# A helical minibinder against SP140-like protein

The binder covered a mostly helical surface of the mammalian nuclear body protein SP140-like, where leucines and aromatic side chains lie among charged ones. All structures and outcomes here were computed, so each change in binding is a prediction rather than a measurement.

Target sequence: MLPKEQLKCEFLLLKIYCCSISSYFALKPHYSTELSRALKKPIWLNKIRKKLIRKLYSQVMWFVRDMRLIFQNHKEIYKDTKFINLGSQLETTFETNFRKIFAIQTISRNSC

Starting binder, 93 residues: EEEEEEEEEEEEAARFAEQKERILRAAERVLALAERVASASGLSPAEKEALLREYRRQLRKLFDIAMDFLERFASRRDRRRARRHARPARRRR

The binder's first helix lay along target Phe11, Leu14, Lys15 and Cys18, and its second ran from target Leu7 past Tyr17 to Ser23. Mutations always refer to the binder. Each variant was made from, and compared with, the best design so far, called the baseline.

## Leu24Tyr/Glu35Lys/Asp64Ala

This variant was predicted to be severely damaging, and no reliable complex emerged. Binder Leu24 had rested against target Lys15 and Cys18, where tyrosine may be too bulky. Alanine at 64 also gave up a salt bridge to target Arg49, while Lys35 put positive charge near target Lys4 and Lys8.

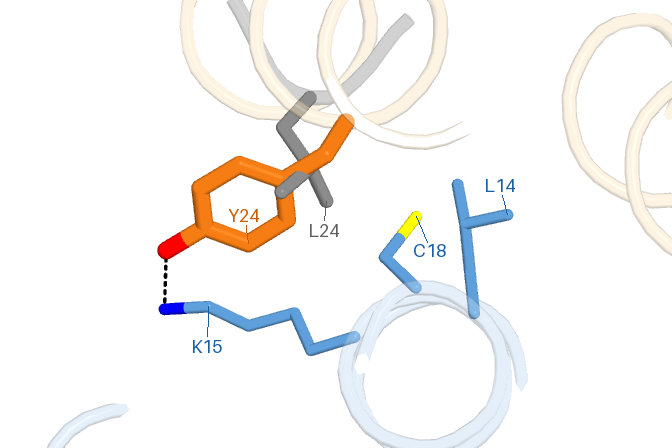
Leu24Tyr beside target Leu14, Lys15 and Cys18, with the old side chain gray, the new one orange and target residues blue. Each close-up shows one of several predicted models, with close polar atoms joined by dashes; only those that persist from model to model count as bonds in the text.

## Glu35Tyr/Arg56Leu/Leu59Glu

Predicted binding was sharply reduced, leaving the binder's placement uncertain. Binder Arg56 had formed a salt bridge with target Glu10, and Leu59 had touched target Leu7, Glu10 and Phe11. Removing the positive partner and adding an acid nearby plausibly repelled Glu10.

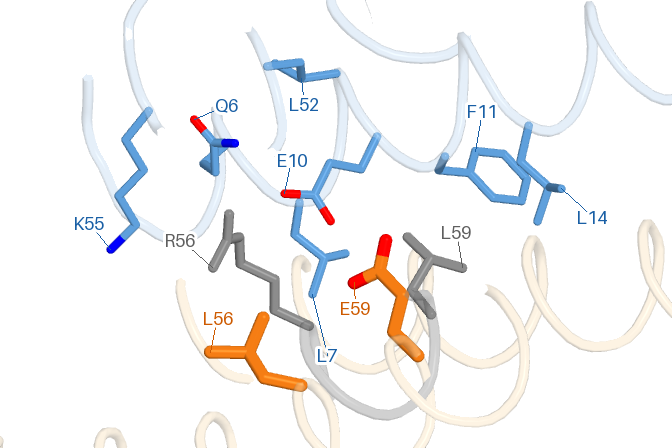
Arg56Leu and Leu59Glu, laid onto the baseline pose, near target Leu7, Glu10 and Phe11.

## Ile23Met/Ala27Thr/Phe63His

The predicted effect was strongly negative, with no dependable pose. Binder Phe63 had sat among target Leu13, Leu14, Tyr17 and Arg49, a largely oily setting that may suit polar histidine poorly. Ile23 and Ala27 had also lain against hydrophobic target residues, so the cause remained open.

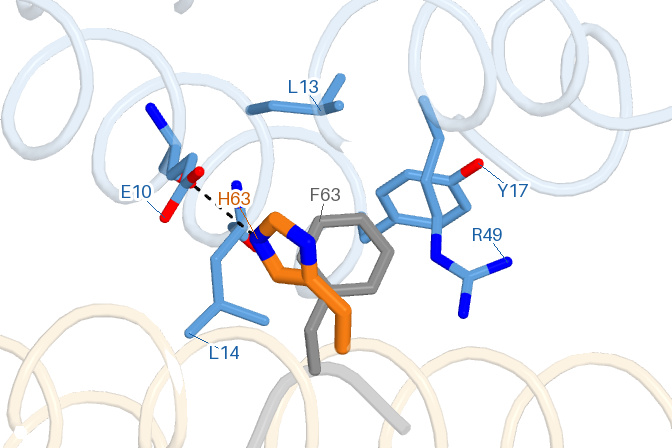
Phe63His among target Leu13, Leu14, Tyr17 and Arg49.

## Ala27Phe/Arg56Gly/Phe63Tyr

This variant was predicted to bind far worse and could not be placed confidently. Phenylalanine at binder 27 may have crowded target Phe11. Glycine, which destabilizes helices, could not pair with target Glu10, and Tyr63 brought a hydroxyl to a mostly nonpolar site.

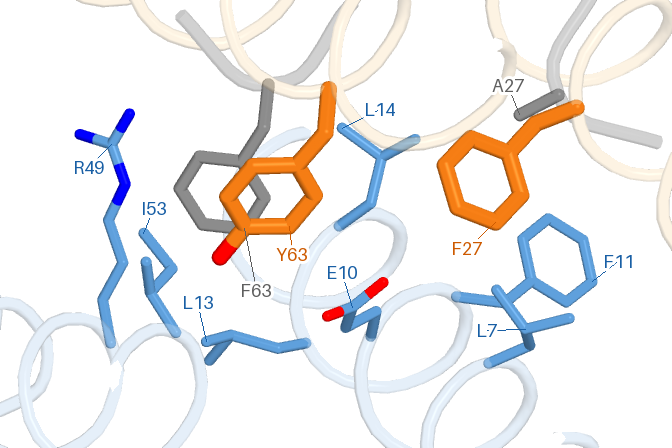
Phe63Tyr and Ala27Phe with target Phe11, Leu13, Leu14 and Arg49.

## Leu59Val/Arg60Tyr/Leu62Val

The modelled interface deteriorated greatly, and the pose became unreliable. Binder Leu59 had reached target Leu7 and Phe11, Arg60 had leaned on target Ile53, and Leu62 had grazed target Leu14. Valine is shorter than leucine and less suited to helices, which may have loosened this stretch.

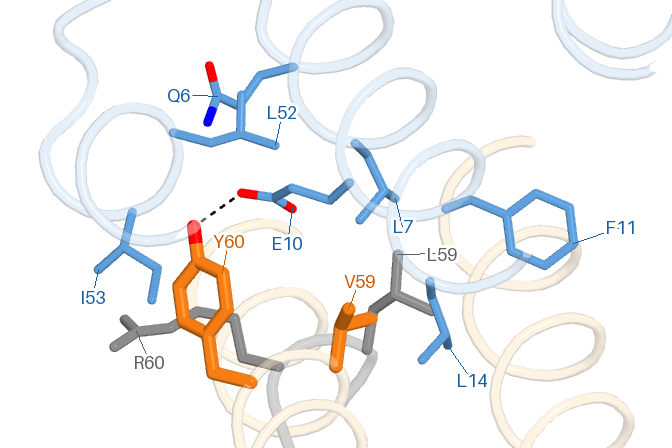
Arg60Tyr and Leu59Val near target Leu7, Phe11 and Ile53.

## Leu31Gly/Ala34Val

This pair was predicted to be highly damaging, with no well-defined complex. Binder Leu31 had covered part of target Phe11, which glycine cannot do. Valine at 34 also added bulk near target Leu7.

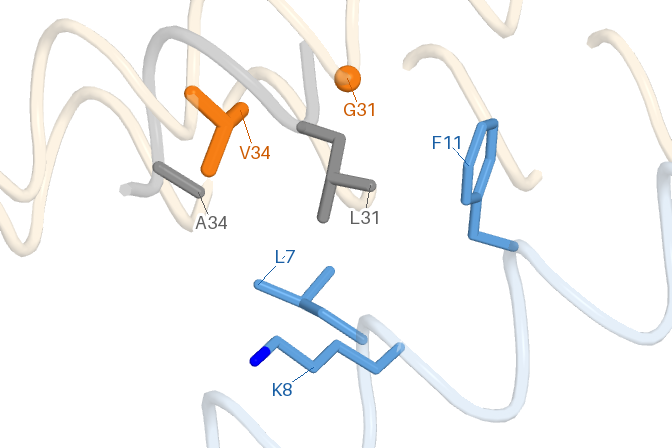
Leu31Gly and Ala34Val beside target Leu7, Lys8 and Phe11.

## Glu49Arg/Phe63Met

Predicted binding was improved, and this variant became the baseline. Binder Met63 kept phenylalanine's contacts with target Leu13, Leu14, Tyr17 and Arg49 and also reached Glu10, perhaps because a flexible nonpolar chain fits better than a ring. Binder residue 49 made no lasting contact, though its charge reversal may have contributed. Elsewhere, binder Arg77 gained a hydrogen bond to target Ser23, while binder Glu28 lost its salt bridge to target Lys15.

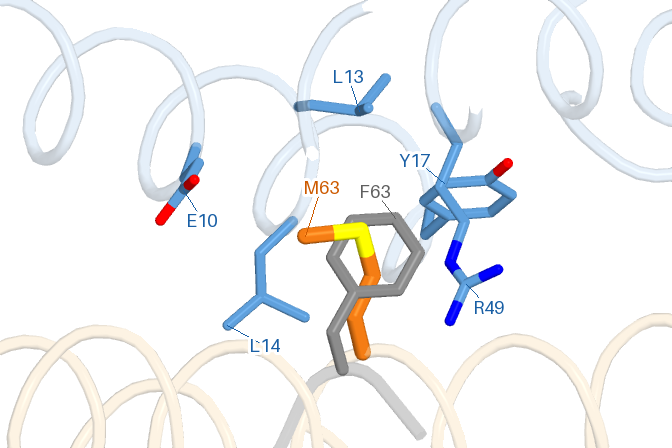
Phe63Met with target Glu10, Leu13, Leu14, Tyr17 and Arg49.

## Leu31Trp/Leu59Glu

The predicted effect was heavily negative, and no trustworthy pose remained. Tryptophan may be too large for binder Leu31's place against target Phe11. Glutamate at 59 again put an acid where leucine had met target Leu7 and Glu10.

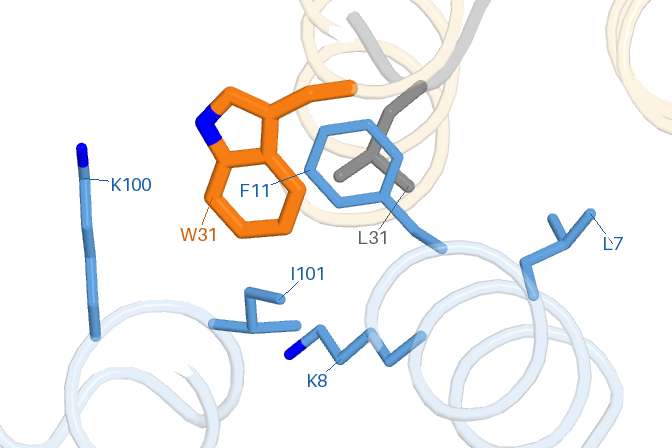
Leu31Trp near target Leu7, Lys8 and Phe11.

## Lys20Gln/Glu47Gln/Ala66Ile

This combination was predicted to be advantageous and was carried forward. Binder Gln20 kept lysine's contact with target Cys18 and added hydrogen bonds to the backbone of target Tyr17 and Cys19, a natural role for an amide. Ile66 offered target Tyr17 more nonpolar surface than alanine had, while residue 47 stayed out of steady contact. Any of these may have contributed.

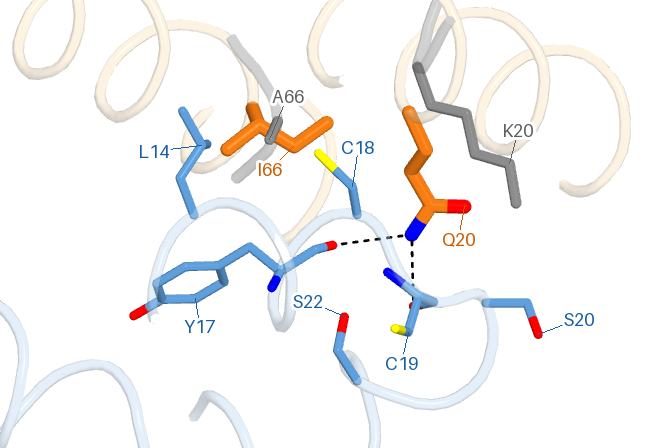
Lys20Gln and Ala66Ile beside target Tyr17, Cys18 and Cys19.

## Glu28Asp/Met67Ser

Predicted binding was essentially unchanged, so the baseline stayed. In that baseline, binder Glu28 touched target Phe11 and once more paired with Lys15, whereas the shorter aspartate hardly reached either. Binder Ser67 still met target Tyr17 and Arg49 but lost Asn46. The forfeited contacts apparently mattered little.

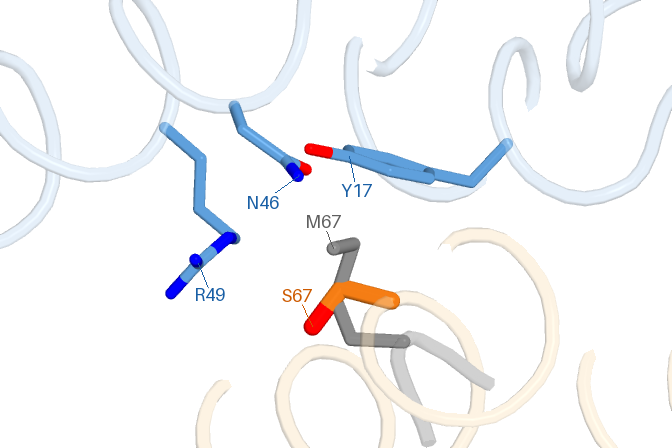
Met67Ser with target Tyr17, Asn46 and Arg49.

## Leu52Thr/Leu70Val/Arg77Ala

This variant was predicted to bind much worse, with its position unresolved. Binder Leu70 had spanned target Tyr17, Ser23 and Ala26, perhaps beyond valine's reach. Alanine could not replace binder Arg77's hydrogen bonds to target Ser23, and binder Leu52 had made only glancing contact.

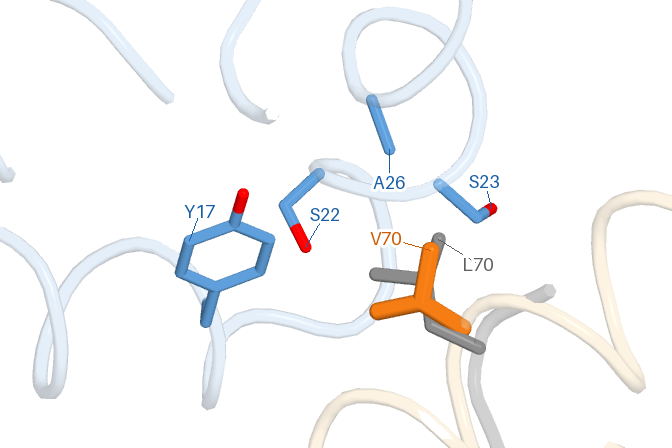
Leu70Val near target Tyr17, Ser23 and Ala26.

## Gln20Leu/Leu52Trp/Ala74Gly

The modelled interface deteriorated severely and lost its defined pose. Leucine's side chain cannot make binder Gln20's hydrogen bonds to the target backbone. Trp52 added bulk near target Pro3, Lys4 and Leu7, and Gly74 removed the methyl group that had touched target Leu27.

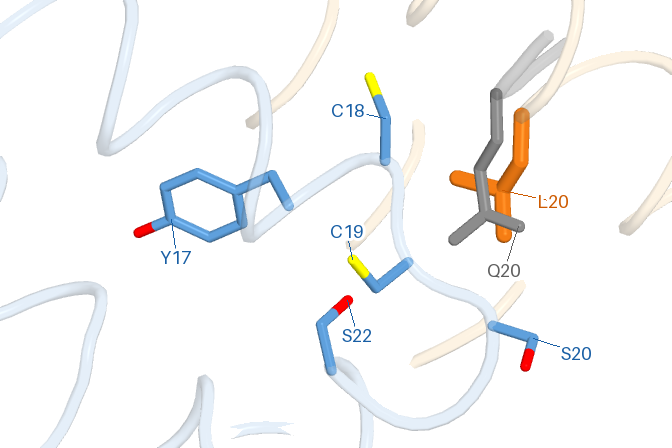
Gln20Leu, laid onto the baseline pose, beside target Tyr17, Cys18 and Cys19.

## Val37Ala/Ile66Met/Ala74Val

The predicted effect was positive, giving a new baseline. Binder residue 66 switched from target Tyr17 to Leu14, Val74 kept the contact with target Leu27, and residue 37 had no steady partner. Binder Leu52 settled against target Pro3, Lys4 and Leu7, although binder Leu62 left target Leu14. Better nonpolar packing overall may explain the gain.

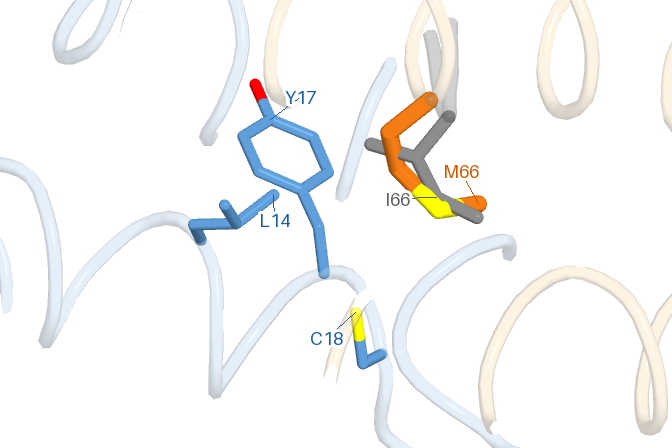
Ile66Met with target Leu14, Tyr17 and Cys18.

## Ala34Met/Arg56Ser/Val74Tyr

Predicted binding was greatly reduced. Binder Ser56 only brushed target Leu7 and lost the salt bridge to Glu10, which binder Arg60 took over. Met34 extended to target Lys4 and Lys8, and Tyr74 traded target Leu27 for a hydrogen bond to Ser23. These new contacts evidently did not compensate, and binder Gln20 also lost its bond to target Cys19.

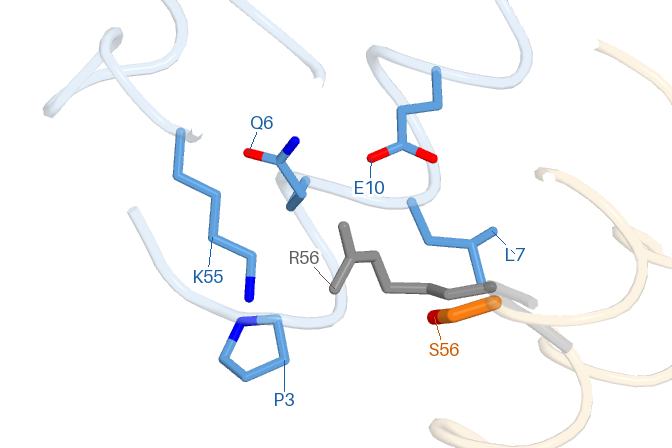
Arg56Ser near target Gln6, Leu7 and Glu10.

## Glu28Lys/Met63Glu

This pair was predicted to be very damaging, and no credible complex formed. Lysine at binder 28 turned an attraction to target Lys15 into a likely repulsion. Glutamate at 63 placed a charge beside target Leu13 and Leu14, probably costly even with target Arg49 nearby.

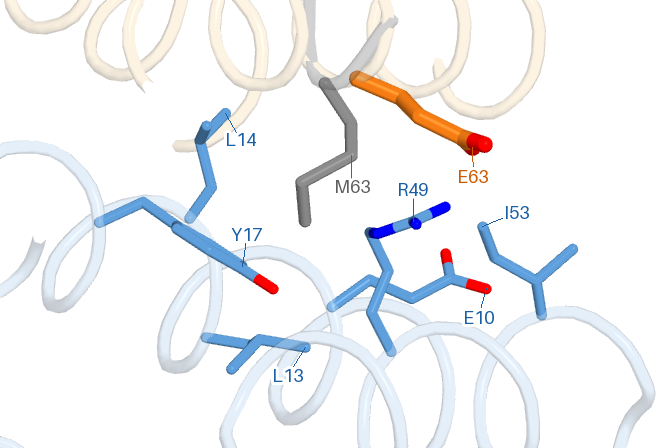
Met63Glu, laid onto the baseline pose, among target Leu13, Leu14, Tyr17 and Arg49.

## Pro88Arg/Arg92Ser

These mutations were predicted to be tolerated, with no clear change, and were not kept. Both lay in the binder's tail, which made no steady contact with the target before or after.

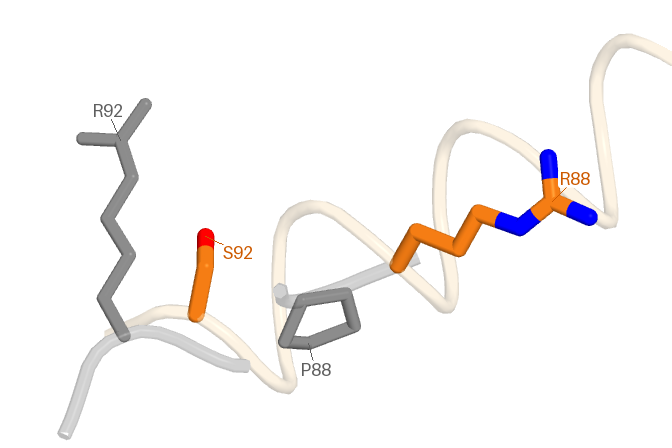
Pro88Arg and Arg92Ser, with no target residue close enough to be drawn.

## Ile23Met/Met66Ile/Leu70Tyr

This variant was predicted to bind far worse. Binder Met23 lost isoleucine's contacts with target Leu14 and Cys18, and Ile66 moved from target Leu14 back to Tyr17. Tyr70 hydrogen-bonded to the backbone of target Tyr17 and Cys19, while binder Gln20 lost its Cys19 bond. This suggested that the tyrosine competed for a site already occupied.

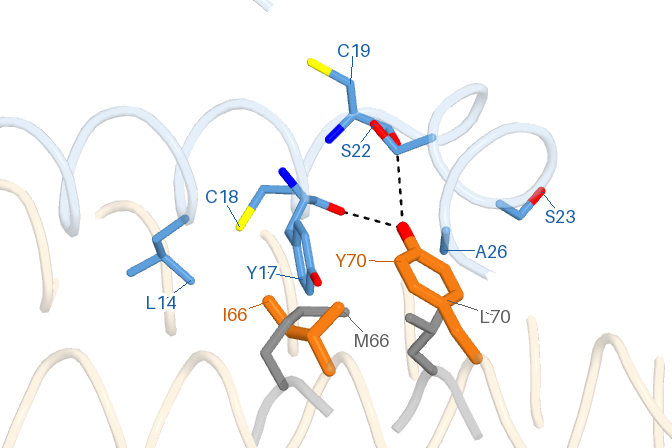
Leu70Tyr and Met66Ile with target Leu14, Tyr17, Cys19 and Ser23.

## The final design

The best design combined Lys20Gln/Val37Ala/Glu47Gln/Glu49Arg/Phe63Met/Ala66Met/Ala74Val. It was predicted to bind far better than the starting binder, with a confidently modelled interface.

Final sequence: EEEEEEEEEEEEAARFAEQQERILRAAERVLALAERAASASGLSPAQKRALLREYRRQLRKLMDIMMDFLERFVSRRDRRRARRHARPARRRR

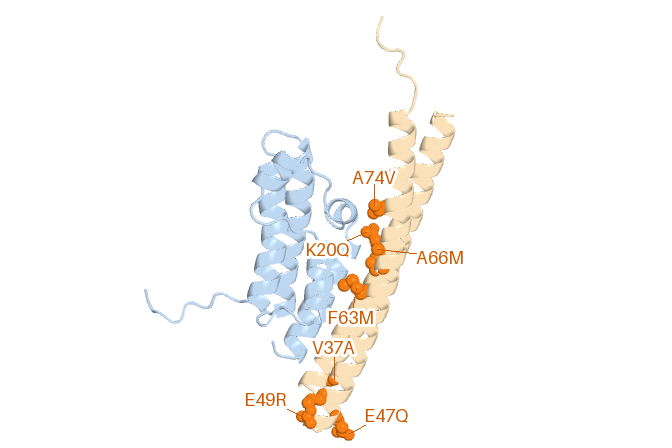
The final complex, with the target pale blue, the binder pale orange and side chains that differ from the start as orange spheres.

## What this target wants from a binder

The predictions favored nonpolar side chains of moderate size over target Leu7, Phe11, Leu13, Leu14 and Tyr17. On the binder these were Ile23, Leu31, Leu59, Met63, Met66 and Leu70, with small Ala27 against target Phe11 and Val74 against target Leu27.

Around that core, they favored binder Gln20 bonding to the target backbone, Arg56 pairing with target Glu10 and Arg77 bonding to target Ser23. Shorter side chains at binder 28 and 67 were tolerated, as were changes in the tail.

The predictions argued against acids at binder 59 or 63, polar rings at 63, replacing Arg56, glycine at contact positions and new bulky aromatics in the interface. Because mutations were always tested in groups, these preferences are inferences from combinations.